Mutating a helical minibinder against an RsmD family RNA methyltransferase

This site on an RsmD family RNA methyltransferase from Pseudomonadota posed a problem of mixed chemistry. Built largely from loops and strands, it set acidic and basic side chains beside small nonpolar patches and exposed backbone. A binder had to cover the greasy parts while leaving the polar groups with partners or access to water.

Target sequence: MSRSSSGRSAASSARGKPHTIRIIGGDWKRTPLAVLDLDGLRPTPDRVRETLFNWLGQDLEGQRCLDLFAGTGALGFEAASRGAANVVMVERHPRAAQQLRAIKDKLGARTVEIAEADALRLAAGLAPRSFDVVFLDPPFGDAAALARAIALTAPLVADGGALYVESGAELDLSAHDALAGWQVAKHGKAGAVHYHLLRRENDE

Starting minibinder, 84 residues: GAREAERRAARILVALIRKYGVDKESRRELLTEFFRIVFREHQAGVLSPALAARLYELGTEYYRSEGTREALQRFLERVRAEFR

The predicted pose of the binder on its target:
């Protein structure tokens, strides 16, 4: 028996815009983002994104951001809209990456760099301490990928920076060696998804 | 060789810094282009991870500075020093 909401989770498939993802703040606020009809590409809800960017201080002027599992681009384009000087958005799926490029072109988002690549492979080659904010929203249910992403990206966060993590359960920082000396600065929950803003201890 | 490609990247970044004034919009544009070039040269293997990290830090320091002519000149000289 198919419920309307489960059939309706594919409802955006009607090329419809009844629940389009929108940029919430910054230079491109209220701009709709095209939602791809791909399994597993679920955008972070508007309320969660608004909360996240309030936690980050609303304005990211001059900051470098990494959106390692870009998907729909909801986090990366929001960061760019709020003044980030550079946003690297990583997406391995060719159709999703092409959609991100189309959105970048439509917005004239010169600060956005789209890398069509495997997230973990790309992260392993990135420079330490070179991002002010890193967003980790890997595919749902892949705890090993999340753990590996945390291990690869915590070293990439500059002093005073932040690591944002979505997961299916509240994070246990002690389970992640790379998070030694980190703390959960903020935590929230939306449905079954936990979202966390992590900072190094003593970063004030 | 690889050393020559690195020197070419240095010349590009130095020329970029000299192109812009110190008003707020110029600083924003300079930083955007500077970070874009550093990222691309790192991905191409021209800049080492350590060098790219230092260049990102320098760009951020300049952006957060008073944005004076002196700060811009200091940024330029520190970028040059990374390539010596």
């Amino acid at each position: 028996m198919s419920r309307s909401s489960s059939g309706r989770s594919a409802a955006s498939s009607a090329r419809g815009k009844p629940h389009t993802i929108r940029i919430i703040g910054g230079d491109w606020k209220r701009t709709p983002l095209a939602v791809l009809d791909l399994d597993g590409l679920r955008p972070t809800p508007d309320r969660v994104r608004e909360t996240l960017f309030n936690w980050l201080g609303q304005d990211l002027e001059g900051q470098r951001c990494l959106d390692l599992f870009a998907g729909t681009g909801a986090l990366g384009f929001e960061a760019a809209s709020r003044g980030a000087a550079n946003v690297v958005m990583v997406e391995r799926h060719p159709r999703a990456a092409q959609q991100l490029r189309a959105i970048k072109d439509k917005l004239g988002a010169r600060t956005v760099e789209i890398a069509e690549a495997d997230a973990l492979r790309l992260a392993a080659g990135l420079a330490p301490r070179s991002f002010d904010v890193v967003f980790l929203d890997p595919p749902f249910g892949d705890a090993a990928a999340l753990a590996r992403a945390i291990a690869l990206t915590a070293p990439l966060v500059a002093d005073g920076g932040a690591l944002y993590v979505e997961s299916g359960a509240e994070l246990d920082l002690s389970a992640h060696d790379a998070l030694a000396g980190w703390q959960v600065a903020k935590h929230g929950k939306a449905g079954a998804v936990h979202y966390h803003l992590l900072r190094r201890e003593n970063d004030e | 060789g690889a050393r020559e490609a690195e020197r070419r990247a240095a010349r590009i970044l130095v020329a970029l810094i000299r192109k812009y004034g110190v008003d707020k919009e110029s600083r924003r544009e300079l930083l955007t282009e500077f970070f874009r070039i550093v990222f691309r040269e790192h991905q191409a293997g021209v800049l080492s991870p350590a060098l790219a990290a230092r260049l990102y830090e320098l760009g951020t320091e300049y952006y957060r500075s008073e944005g004076t002519r002196e700060a811009l000149q200091r940024f330029l000289e520190r970028v040059r020093a990374e390539f010596r």

The starting design met the target with helices 2 and 3. All structures and outcomes here were computed rather than measured, each effect coming from a comparison of predicted interfaces. Every candidate was made from the baseline, the best design up to that point, and judged against it.

1. With H42->N, the predicted association with the target improved greatly. On binder helix 2, H42 had hydrogen bonded to the backbone of target G125, whereas the smaller asparagine only grazed G125, L126 and A127. Binder T32 gained a hydrogen bond to the target A85 backbone, while binder E29, R36 and P49 lost contacts with target R110, E113 and A127, respectively. The helix may have settled better with less bulk here, but the contacts did not explain so large a gain. This became the baseline.

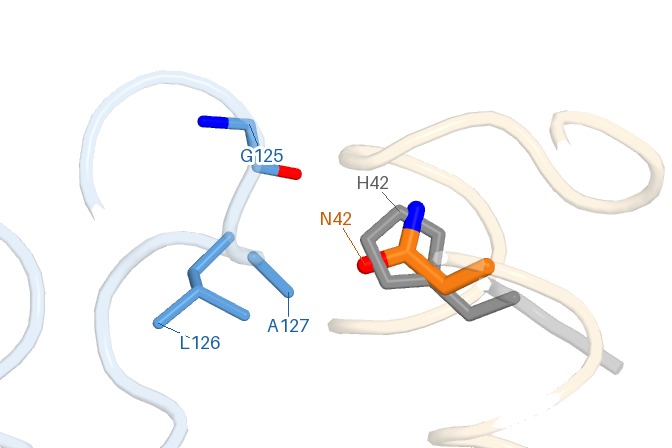
H42->N beside target G125, L126 and A127, with the old side chain gray, the new one orange and target residues blue. The close-ups each come from a single predicted structure, whose polar contacts are dashed; some don't hold up in repeat predictions, and the text doesn't count them.

2. Benchmarked against the baseline, the Y63->V candidate ranked far lower for predicted binding. From helix 3, the tyrosine had hydrogen bonded to target E61 and lain against E61 and G62. Valine kept only the G62 contact, probably because it was too short and had no hydroxyl to offer the carboxylate. Among other shifts, binder L31 left target A85, and binder N42 gained a hydrogen bond to the target A127 backbone. Y63 stayed.

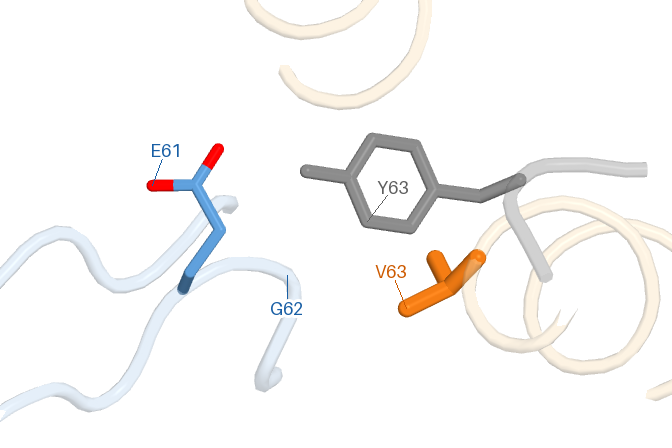
Y63->V with target E61 and G62.

3. Modeling suggested that, upon R28->N + Y63->D, the binder lost much of its affinity. Both original residues had engaged target E61, R28 through a salt bridge from helix 2 and Y63 through a hydrogen bond and packing. The candidate could not be placed reliably, so its contacts were unknown. Removing a positive charge and adding a negative one near a glutamate was plausibly unfavorable, though the two effects could not be separated. Neither mutation was kept.

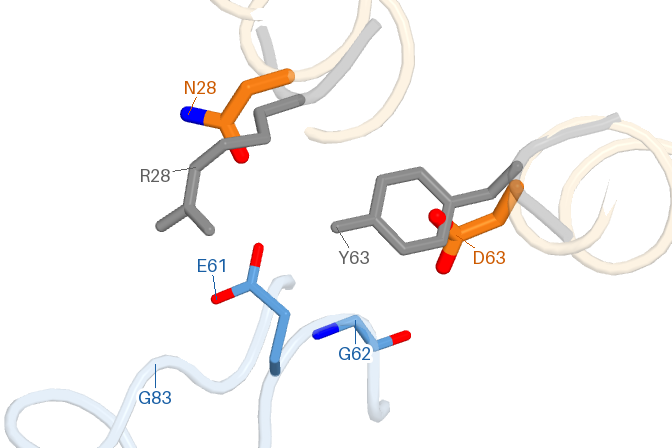
R28->N + Y63->D laid onto the earlier design's pose, near target E61, G62 and G83.

4. Versus the baseline, binder R64->Y was predicted to bind far worse. This helix 3 arginine had formed a salt bridge with target D132 in the starting design, but only brushed it in the baseline. The tyrosine version gave no dependable binding geometry. So faint a contact hardly explained the loss, although charge attraction can act without close packing. The arginine remained.

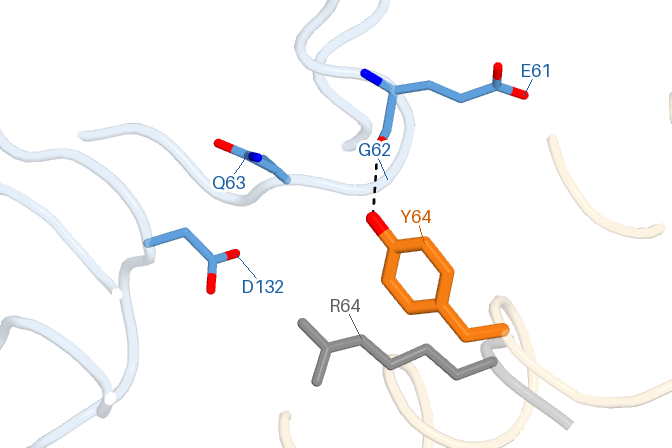
Binder R64->Y with target E61, G62, Q63 and D132.

5. With Y56->E + R64->V, both on binder helix 3, the modeled association deteriorated sharply. Y56 had hydrogen bonded to the target's own R64 and rested against that residue, A127 and S130, while binder R64 had sat near target D132. No trustworthy arrangement of the complex emerged. Losing the ring, losing the positive charge or adding an acid could each have contributed, and the pair was dropped.

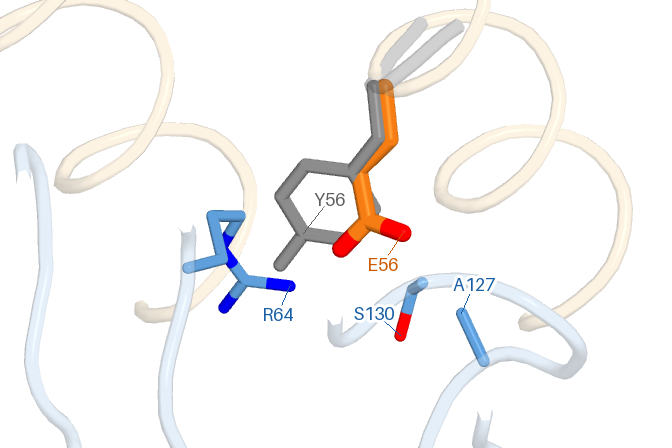
Y56->E laid onto the earlier design's pose, beside target R64, A127 and S130.

6. Set against the baseline, Y56->L ranked lower for predicted binding. Leucine still touched target S130 but gave up the packing against target R64 and A127, along with the hydrogen bond. The salt bridge to target R110 also passed from binder E33 to E29. An aliphatic side chain apparently covered less of this surface than the long, flat tyrosine, which was retained.

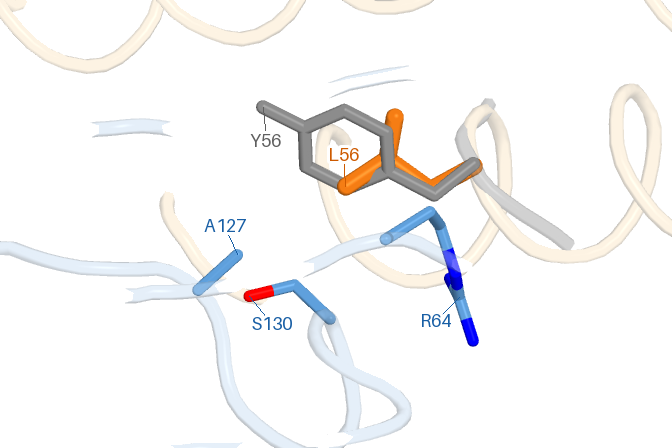
Y56->L with target R64, A127 and S130.

7. The models indicated that, upon F35->H, the binder lost affinity. The phenylalanine on helix 2 had spanned target R64, A85 and N86, whereas histidine reached only R64. Binder Y56 also lost its hydrogen bond and packing with that target arginine. A smaller, more polar ring was probably a poorer cover for this patch, and the baseline stood.

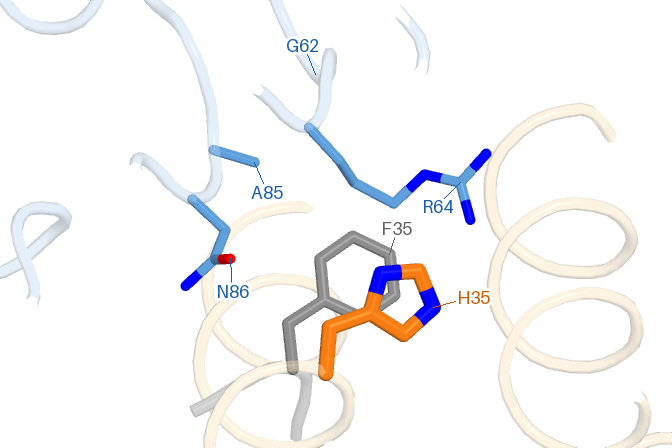
F35->H among target G62, R64, A85 and N86.

8. Compared with the baseline, R40->H was expected to bind worse. On helix 2, the salt bridge from R40 to target E113 became a hydrogen bond. Histidine is shorter and mostly neutral, so it likely made a weaker partner for the carboxylate. Binder R36 meanwhile moved away from the like charges of target K104 and R110, but lost its hydrogen bond to the R110 backbone. R40 was kept.

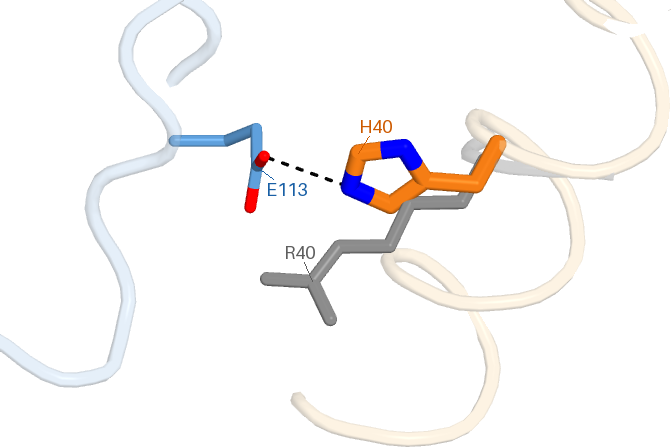
R40->H opposite target E113.

9. With Y56->I, the computed association fell off steeply. The binder found no convincing placement, leaving nothing to compare with the tyrosine's contacts to target R64, A127 and S130. Together with the leucine result, this suggested that hydrophobicity alone was insufficient here. Isoleucine's branching close to the backbone may have made the fit harder still. The baseline was unchanged.

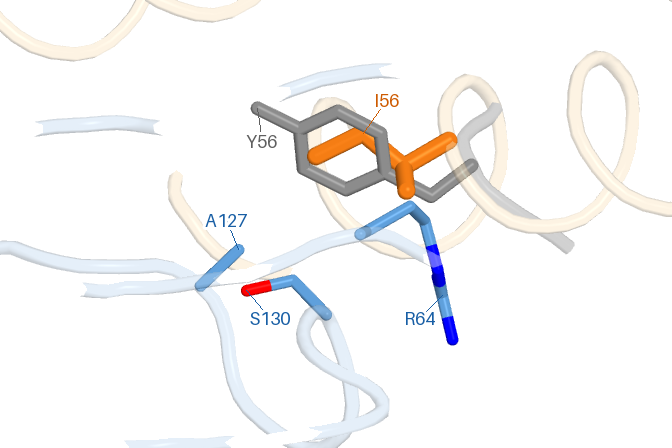
Y56->I beside target R64, A127 and S130.

10. Benchmarked against the baseline, the F35->Y candidate ranked higher for predicted binding. Tyrosine lay against target R64, A85 and N86 just as phenylalanine had, with no new hydrogen bond. Binder R36 lost both its backbone hydrogen bond and its like-charge approach to target R110. The contacts gave no clear reason for the gain, though a full-sized ring with a polar tip may have suited these partly polar surroundings. Y35 was carried forward with N42.

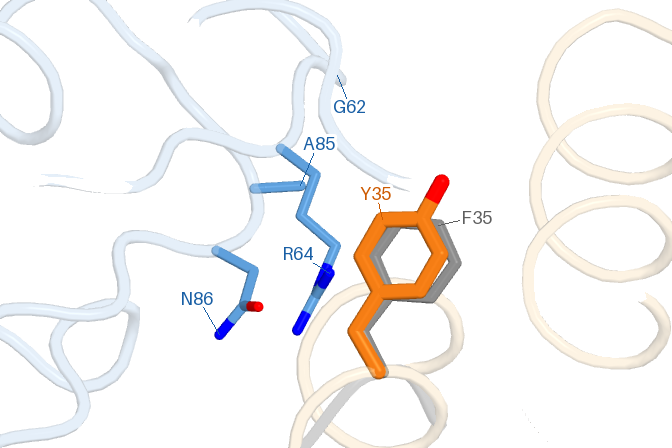
F35->Y among target G62, R64, A85 and N86.

11. Modeling suggested that, upon N42->D, the binder suffered a large loss of affinity. Asparagine had lightly touched target G125, L126 and A127, and aspartate yielded no reliable complex. The two are nearly the same size, so smallness alone could not account for asparagine's advantage over histidine. A charged group unable to donate hydrogen bonds was probably a poor neighbor for backbone carbonyls. N42 stayed.

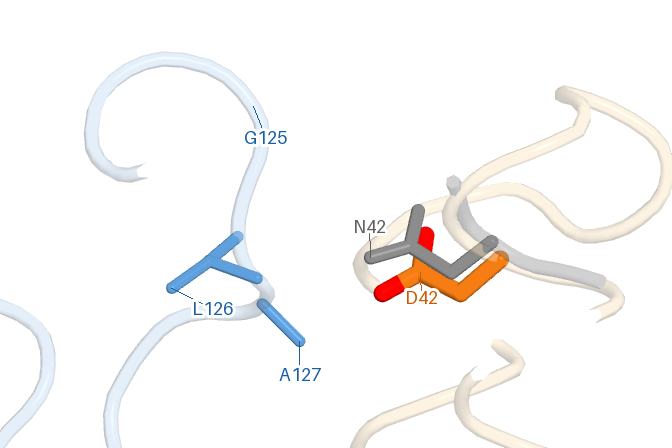
N42->D beside target G125, L126 and A127.

12. Versus the baseline, P49->W was predicted to bind much worse. The proline, early in helix 3, had skimmed the target from G125 to P128. With tryptophan, the binder's position became uncertain. The bulky indole may have crowded that stretch, or proline may have helped shape the start of the helix. The mutation was discarded.

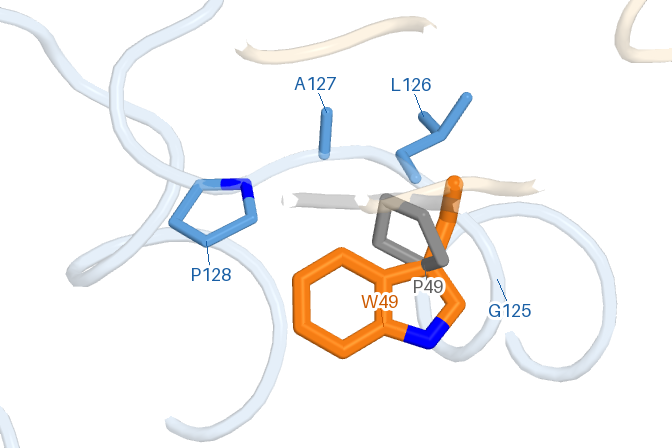
P49->W with target G125, L126, A127 and P128.

13. With L31->Y + Q43->V, both on helix 2, the predicted association improved. Position 31 kept its contact with target A85 and exchanged target G62 for R64, while valine settled against target L122, which glutamine had scarcely reached. New hydrogen bonds involving backbone linked binder T32, Y35 and R36 to target N86, S130 and R110, respectively. Binder Y35 left target A85, and binder Y56 let go of target R64. The added ring, the nonpolar contact or both may have helped, and the two mutations entered the baseline together.

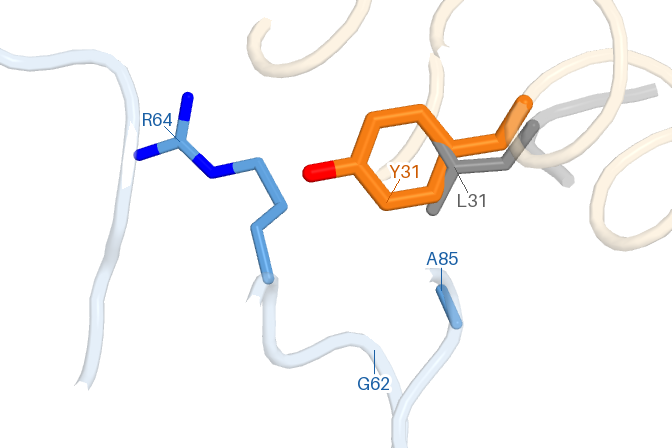
L31->Y with target G62, R64 and A85.

14. Set against the baseline, R36->S ranked about equally for predicted binding. This helix 2 arginine had made a salt bridge with target E113 and a hydrogen bond to the target R110 backbone, but also sat near the positive charge of target K104. Serine simply hydrogen bonded to E113. Lost attraction and relieved repulsion may have roughly canceled, and the baseline kept R36.

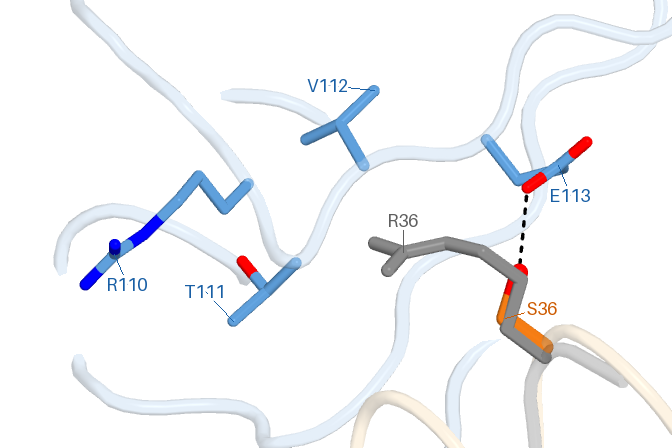
R36->S with target R110, T111, V112 and E113.

15. The models indicated that, upon A10->K, the binder roughly retained its affinity. Neither side chain made a steady contact with the target from this position on helix 1, which probably explained the indifference. Binder V43 lost its packing against target L122 without evident cost, a reason for caution about that contact's importance. The mutation was not adopted.

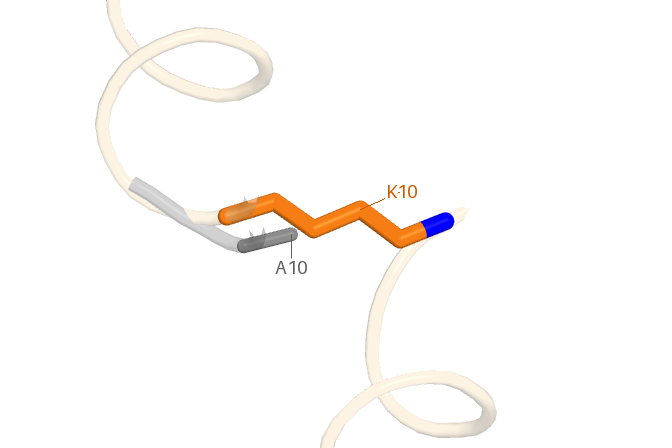
A10->K on the binder, with no target residue near enough to be drawn.

The best design overall was candidate 13, carrying L31->Y + F35->Y + H42->N + Q43->V. It ranked far above the start for predicted binding, and its interface was modeled with confidence.

Final sequence: GAREAERRAARILVALIRKYGVDKESRRELYTEFYRIVFRENVAGVLSPALAARLYELGTEYYRSEGTREALQRFLERVRAEFR

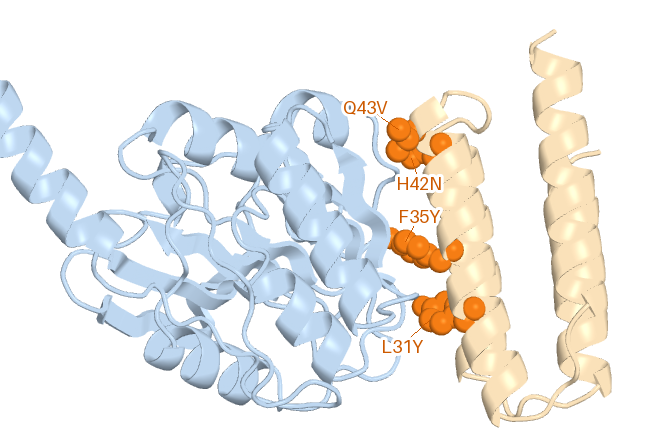
The whole final complex, with the target pale blue, the binder pale orange and the side chains that differ from the start as orange spheres.

The predictions favored an aromatic core on binder helix 2. In the final model, Y31 and Y35 covered the patch around target R64, with tyrosine preferred at 35 over phenylalanine and histidine. Binder T32 hydrogen bonded to target A85 and N86, and binder F39 lay on target V88, E113 and L126, though neither was varied. Position 42 did best with a small neutral amide, which in the final model bonded to the backbone of target G125 and A127. Y31 and the nonpolar V43 were supported only as a pair.

Around that core, the predictions favored tyrosines at binder positions 56 and 63, facing target S130 and E61, and arginines at 40 and 64, facing target E113 and D132. Binder R28 also paired with target E61 but was never tested alone, while positions 10 and 36 tolerated the mutations tried. The models argued against trading the helix 3 tyrosines for aliphatic residues, removing the positive charge at 40 or 64, putting an acid at 42, or placing a bulky ring at 49.